# A nanobody against the PH domain of rat PLEKHH3

An arginine on a strand of the target lay among three residues of the nanobody's CDR3: a phenylalanine, a glutamate and an aspartate. It belonged to an arginine-rich face of the PH domain of rat pleckstrin homology domain-containing family H member 3 (PLEKHH3). All structures and binding changes described here were computed, and none was measured.

Target sequence: DVIVKGWLYREPRGGGARPWLLPRRAWFVLTRDSLDQFSSSGKGARRLGSLVLTSLCSVTGPERRPKETGLWSVTVSGRKHSIRLCSPRQAEAERWGVALREVIA

Starting nanobody: EVQLVESGGGVVQPGRSLRLSCAASGFTFSDYIMHWVRQAPGKGLEWIGNIYKGTPPYYNPSLKSLVTISRDDSTNTLYLQMNSLRAEDTAIYYCARFEEGEPPRDYWGKGTLVTVSS

Co-folded model of the target and the binder:
């Protein structure tokens, strides 16, 4: 079942010095088993990415990246890859961080 | 249909100020972080800064003292105030919003040219 869902921003992979790799608004759904990214919030949305959540995952943040876009970031890392979720609002990032930590505990 | 239309560019003398506008339509403007980005002749894109409703704007550190970003959500308008303009500020200035999707829903305006010339 869905624990939390909503629009956040995600930094694209391979960011570095490339100027057009700015954080993009994306639809996320957190369940007990996964954090999923979708193409939109509506029916027919395609899943663009998924991170399987286990007790071996880690969650860091929220933290603000002053040398980047100024967003509050929560990073969840799994076995093969990680997702960095971003929000311009600290309270929103904190809510997602709490939810993610509860899922992986 | 999403539209972003920049205006206010032109030729200005060094040391002067200029305010650019970006008129937005076709989406809920207040839901998005809005960005200003510029591209000088022969150069790559340079991010200037962004702004979200209810939060202070955030800036590229190298440009922070030179620019001010603001927004008016009642008129769906994004602004860029530039001060003490220099020749290296000559560029096409774009406003943009970014959204993941399939296809990606990144929208850019056509840009407005600012030329700083003595």
């Amino acid at each position: 079942d869905v624990i939390v869902k909503g629009w956040l921003y995600r930094e694209p992979r391979g960011g570095g010095a490339r100027p057009w790799l700015l954080p993009r608004r994306a639809w996320f759904v957190l369940t007990r088993d996964s954090l999923d990214q979708f193409s939109s919030s509506g029916k027919g949305a395609r899943r663009l990415g998924s991170l399987v959540l286990t007790s071996l995952c880690s969650v860091t943040g929220p933290e603000r990246r002053p040398k980047e876009t100024g967003l509050w970031s929560v990073t969840v890392s799994g076995r093969k890859h990680s997702i960095r979720l971003c929000s311009p609002r600290q309270a929103e990032a904190e809510r997602w961080g709490v939810a993610l930590r509860e899922v992986i505990a | 249909e999403v539209q972003l239309v920049e205006s206010g560019g032109g030729v200005v003398q060094p040391g002067r100020s200029l305010r650019l506008s970006c008129a937005a339509s076709g989406f809920t403007f207040s839901d998005y972080i809005m960005h200003w980005v510029r591209q000088a002749p022969g150069k790559g894109l340079e991010w200037i800064g962004n702004i979200y409703k209810g939060t202070p704007p955030y800036y590229n550190p190298s440009l922070k003292s030179l620019v001010t970003i603001s927004r008016d959500d009642s008129t769906n308008t994004l602004y860029l105030q530039m001060n003490s303009l220099r020749a290296e500020d000559t560029a096409i200035y774009y406003c943009a919003r970014f959204e993941e999707g399939e296809p990606p829903r990144d929208y850019w305006g056509k840009g407005t040219l600012v030329t700083v010339s003595s």

Numbering runs sequentially along each chain and follows no antibody scheme. The arginine was target R24, and its neighbour R25 made backbone hydrogen bonds with binder F98 and E100. CDR1 reached target Y9 and L71, CDR2 met the loops bearing target T69 and R89, and the framework covered target W20 and L22. Each variant was made from, and compared with, the incumbent, the best design up to that point.

## I33F + Y52V

I33F + Y52V reduced predicted binding. Binder I33 in CDR1 had rested against target Y9, L71 and P88, and binder Y52 in CDR2 against target P88 and R89. One side chain grew and the other shrank around the same proline, which may have spoiled the fit, but the variant could not be placed reliably.

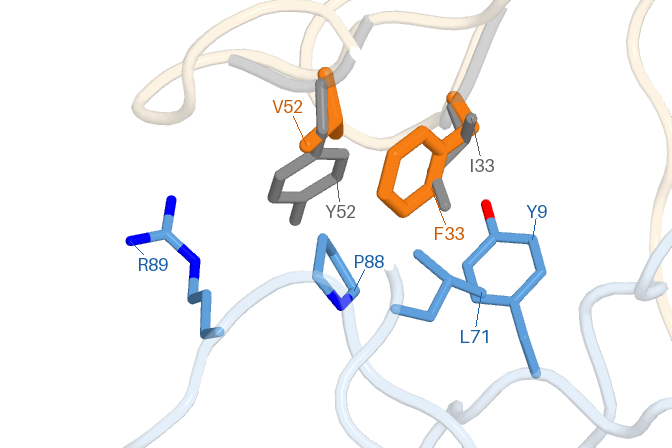
I33F + Y52V laid onto the earlier pose near target Y9, L71, P88 and R89, with old side chains gray, new ones orange and target residues blue. These views use one predicted model apiece and draw its polar contacts as dashes; only those that persist from model to model count as bonds in the text.

## D31E + F98R

Predicted binding fell sharply with D31E + F98R. Binder D31 in CDR1 had only grazed the target, whereas F98 lay against target L22 and R24. Replacing that ring with a positive charge beside an arginine was the likelier cause, although neither mutation was tried alone.

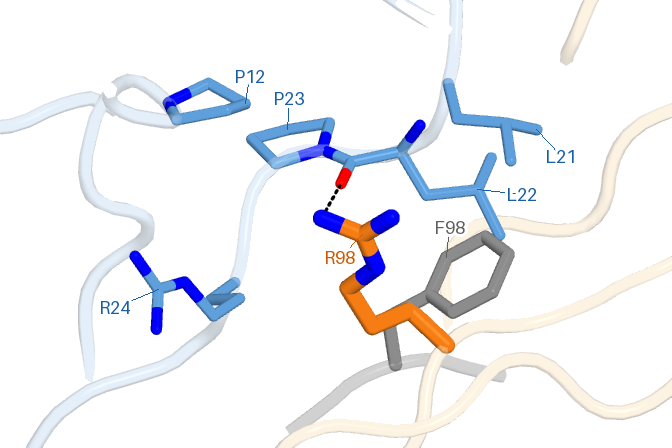
F98R beside target L22, P23 and R24.

## I33Y

I33Y was expected to hurt binding badly. The isoleucine had combined nonpolar contacts with a hydrogen bond from its backbone to target Y9. A phenol ring probably needed more room than this spot offered, though no dependable structure emerged to show it.

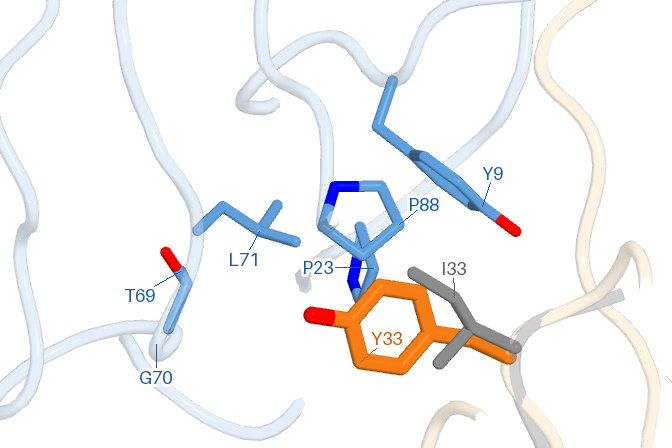
I33Y among target Y9, L71 and P88.

## H35M + G101L

H35M + G101L greatly reduced predicted binding. Binder H35 in CDR1 had touched target L22, and G101 in CDR3 had passed close to target S39 and L48. Glycine allows tight turns that leucine resists, so the loop may have been distorted, but losing the histidine could equally have mattered.

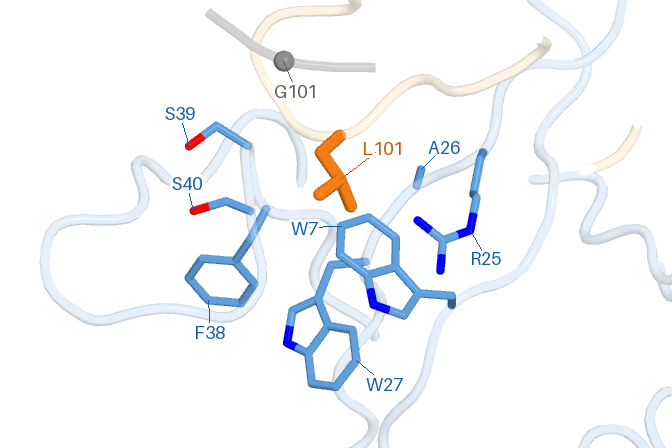
G101L laid onto the earlier pose near target R25, A26, F38 and S39.

## I33W + E99Q

With I33W + E99Q, predicted binding dropped steeply. Tryptophan brought the largest side chain to the position facing target Y9 and L71, while glutamine removed the charge behind a salt bridge from binder E99 in CDR3 to target R25. Either could have accounted for the loss.

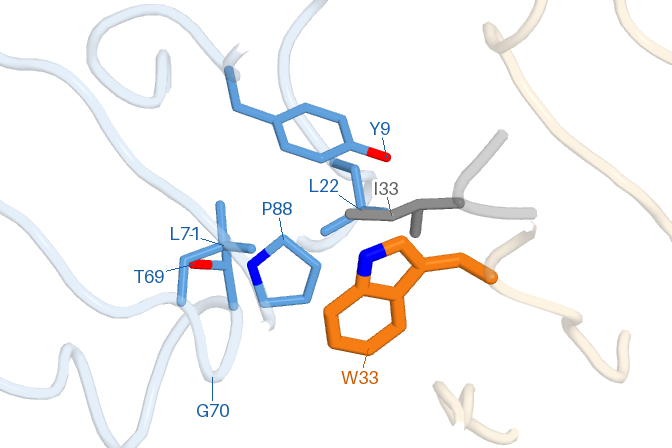
I33W with target Y9, L22, L71 and P88.

## I33F

On its own, I33F strongly reduced predicted binding. Phenylalanine lacks tyrosine's hydroxyl, so the ring itself seemed a poor match for target Y9, L71 and P88. The penalty had been milder when Y52V accompanied it, a difference the contacts did not explain.

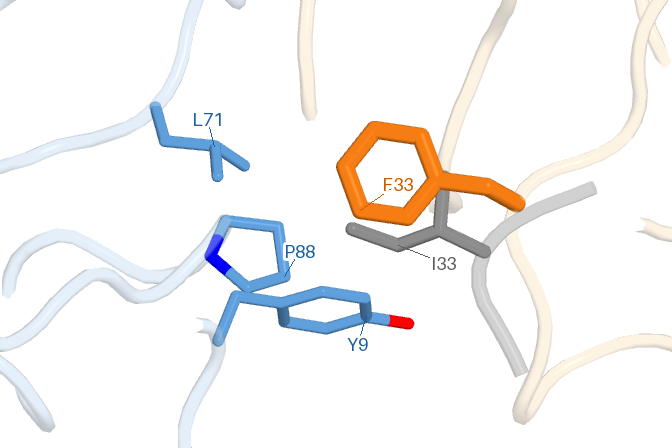
I33F against target Y9, L71 and P88.

## D106G

D106G caused a large reduction in predicted binding. Binder D106, late in CDR3, had lain against target R24 and formed a salt bridge with it. Glycine offers neither charge nor side-chain surface, and it may also have loosened the loop.

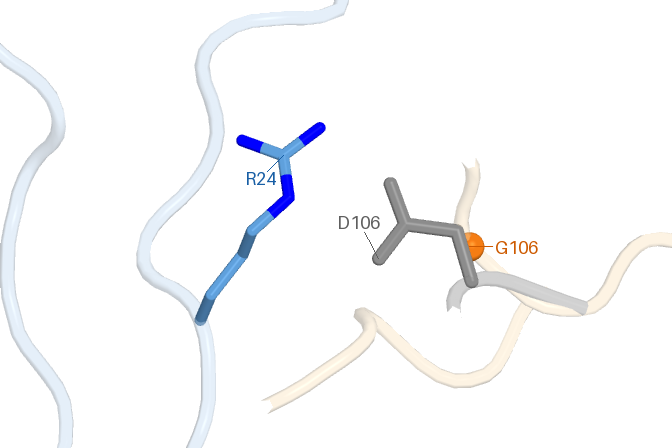
D106G laid onto the earlier pose beside target R24.

## R105Y

R105Y was expected to hurt considerably. Binder R105 in CDR3 had made only glancing contact with target W7, S39 and S40, too little to explain the result. An indirect role in holding the loop's shape was possible.

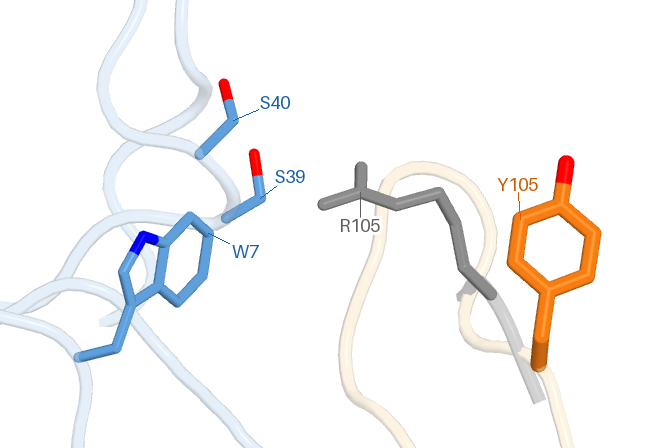
R105Y near target W7, S39 and S40.

## I33V + K53G

Predicted binding was much reduced by I33V + K53G. Valine shortened the side chain facing target Y9 and L71. Binder K53 in CDR2 had hydrogen-bonded to target R89 through its backbone, which glycine retains but makes more mobile. Looser packing and a more flexible loop were both plausible causes.

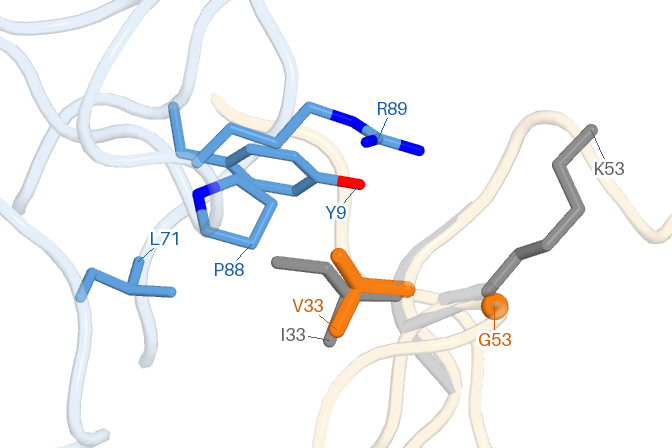
I33V + K53G laid onto the earlier pose near target Y9, L71, P88 and R89.

## E99Y

E99Y reduced predicted binding severely. The glutamate had contacted target W7 and paired its charge with target R25. Tyrosine can stack on arginine but cannot supply a salt bridge, and its bulk may have been awkward between two binder residues that bonded to the target's backbone.

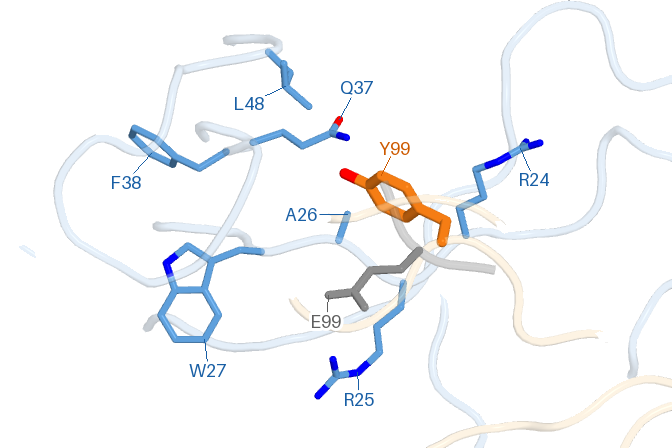
E99Y laid onto the earlier pose near target R24, R25, A26 and Q37.

## D106N

D106N reduced predicted binding, though less than glycine had. Asparagine keeps roughly the shape of aspartate and can still form hydrogen bonds, but it is neutral. The comparison suggested that the charge facing target R24 mattered, and that a polar side chain was a partial substitute.

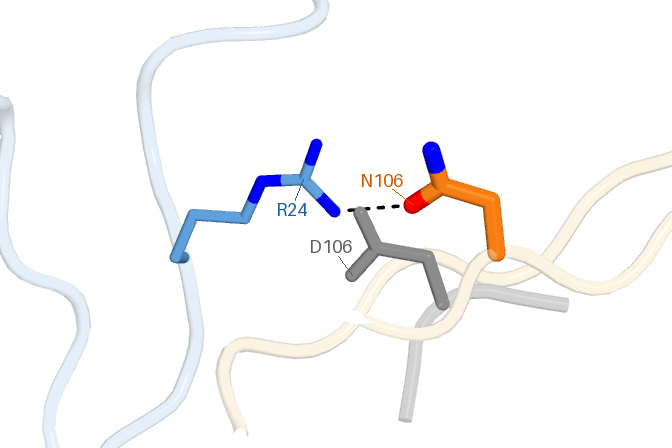
D106N beside target R24.

## D106Q

D106Q was also expected to hurt. Glutamine reaches farther than asparagine, yet the extra length apparently did not make up for the missing salt bridge to target R24.

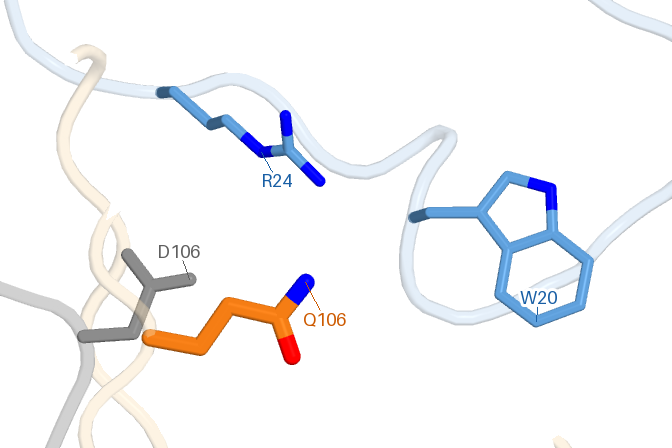
D106Q with target W20 and R24.

## G101V + D106Y

G101V + D106Y left predicted binding far lower. The pair put a branched residue in place of a CDR3 glycine and a neutral ring in place of the charged partner of target R24. The latter fitted the earlier losses at binder position 106, but the two effects could not be separated. The starting design remained the incumbent.

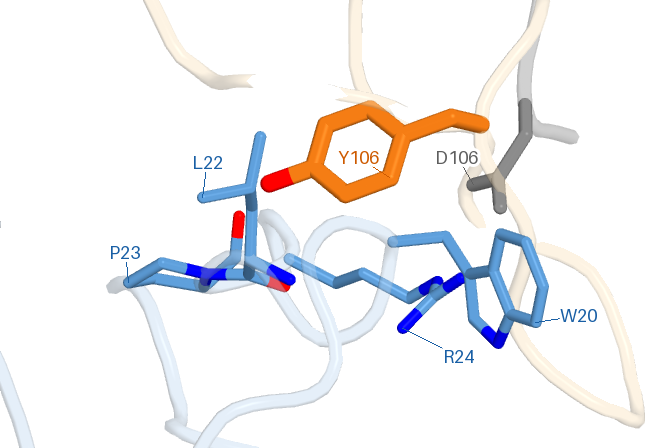
D106Y laid onto the earlier pose near target W20, L22, P23 and R24.

## T55E

T55E greatly improved predicted binding and was carried forward in a new incumbent. The CDR2 threonine had scarcely reached target P88, whereas the longer glutamate lay against target R89. No salt bridge was modelled, but a negative charge near that arginine was plausibly favorable.

The interface also shifted elsewhere. Binder framework residues V37 and W47 gained contacts with target P19 and A17, respectively, while binder K53 lost its backbone hydrogen bond to target R89.

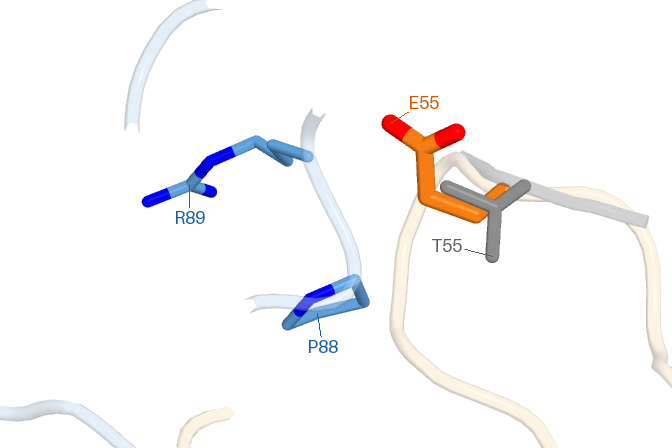
T55E beside target P88 and R89.

## F98I + D106K

Against the T55E incumbent, F98I + D106K sharply reduced predicted binding. Both binder residues had engaged target R24, one with a ring and the other with a salt bridge. Isoleucine removed the flat aromatic face and lysine reversed the charge, probably turning attraction into repulsion. The share of each was unknown.

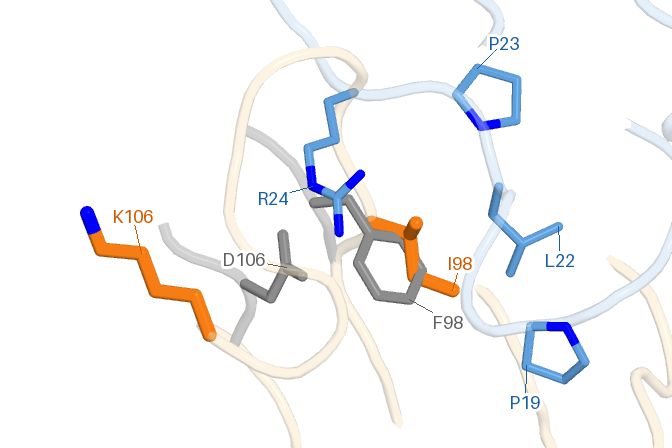
F98I + D106K laid onto the earlier pose near target L22, P23 and R24.

## R105L

R105L brought a steep fall in predicted binding. In this incumbent, binder R105 hydrogen-bonded to the backbone of target S39, which a leucine side chain cannot do. Tyrosine had hurt even before that bond appeared, however, so a broader need for arginine's charge or reach fitted both results better.

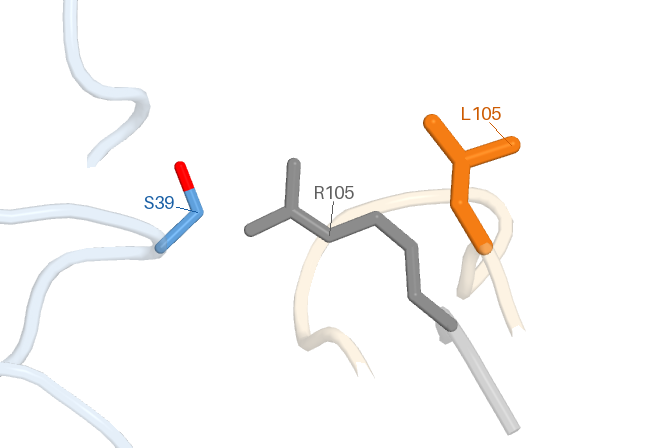
R105L near target S39.

## Y52W + Y58R

Y52W + Y58R was expected to hurt greatly. In CDR2, Y52 had covered target P88 and R89, while Y58 lay over target T69 and G70 and hydrogen-bonded to the backbone of target P66. The larger ring may have crowded its site, or the new arginine may have been unwelcome near target R64.

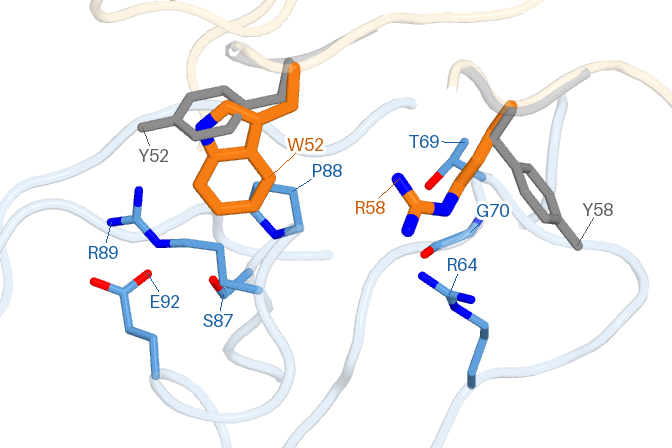
Y52W + Y58R laid onto the earlier pose near target R64, T69, G70, P88 and R89.

## Y32D + N50S

Predicted binding was heavily reduced with Y32D + N50S. Binder Y32 in CDR1 had both leaned on and hydrogen-bonded to target R25, and binder N50 in CDR2 had bonded to the backbone of target T69. Both replacements were shorter and may have fallen out of reach. Adding an acid near an arginine was not sufficient in this pair.

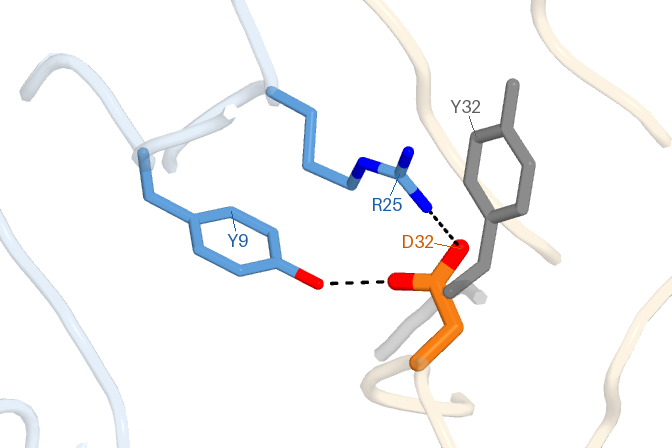
Y32D with target Y9 and R25.

## I33L + E100D

I33L + E100D improved predicted binding, and both mutations were kept. Binder L33 retained the backbone hydrogen bond to target Y9 and the contacts with Y9 and L71, but no longer touched P88. Binder D100 kept its contact with target R24 and its backbone pairing with R25, gave up A26, and gained a hydrogen bond to target Q37.

Elsewhere, the backbone of binder R105 gained a hydrogen bond to target R24. The framework contacts with target P19 and A17 disappeared, as did the packing of binder E99 against target R25. The new hydrogen bonds may have outweighed these losses, but neither mutation could be credited alone.

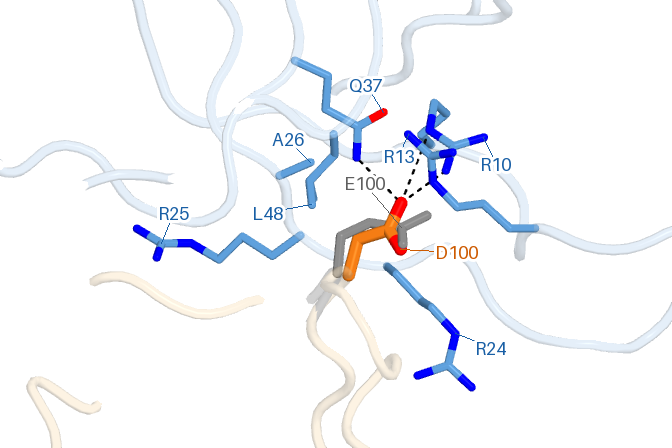
E100D among target R24, R25, A26 and Q37.

## What this target wants from a binder

The best design overall carried I33L + T55E + E100D. Its predicted binding was far better than that of the start, and its interface was modelled with confidence.

Final sequence: EVQLVESGGGVVQPGRSLRLSCAASGFTFSDYLMHWVRQAPGKGLEWIGNIYKGEPPYYNPSLKSLVTISRDDSTNTLYLQMNSLRAEDTAIYYCARFEDGEPPRDYWGKGTLVTVSS

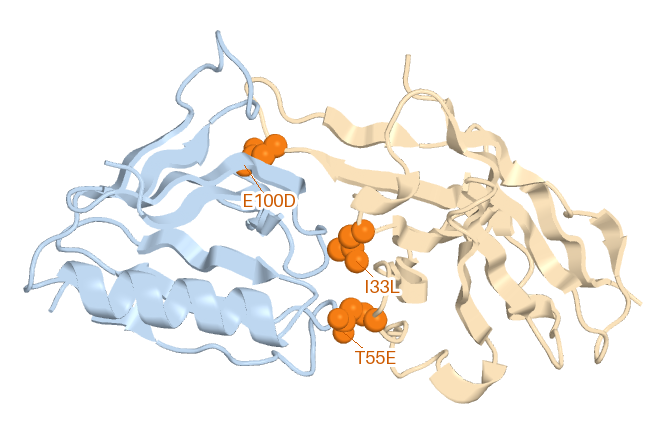
The whole final complex, with the target pale blue, the binder pale orange and the side chains that differ from the start as orange spheres.

The predictions favored a CDR3 built around target R24 and R25. Binder F98 supplied a ring against target L22 and R24, binder D106 supplied the salt bridge to R24, and binder F98 and D100 paired with the backbone of R25. In CDR2, a glutamate at position 55, beside target R89, gave the only predicted gain traceable to a single mutation.

Around these, the favored design had a medium-sized aliphatic residue at binder position 33 against target Y9 and L71. It kept tyrosines at 32, 52 and 58, the hydrogen bond from binder N50 to target T69, and binder H35, L45 and W47 over target W20 and L22, although none of these was changed alone.

The predictions argued against aromatic rings at binder position 33, loss of the negative charge at 106, tyrosine at 99, and tyrosine or leucine in place of R105. With less certainty, since the mutations came in pairs, they also disfavored bulk at binder G101 and new positive charges facing the target's arginines.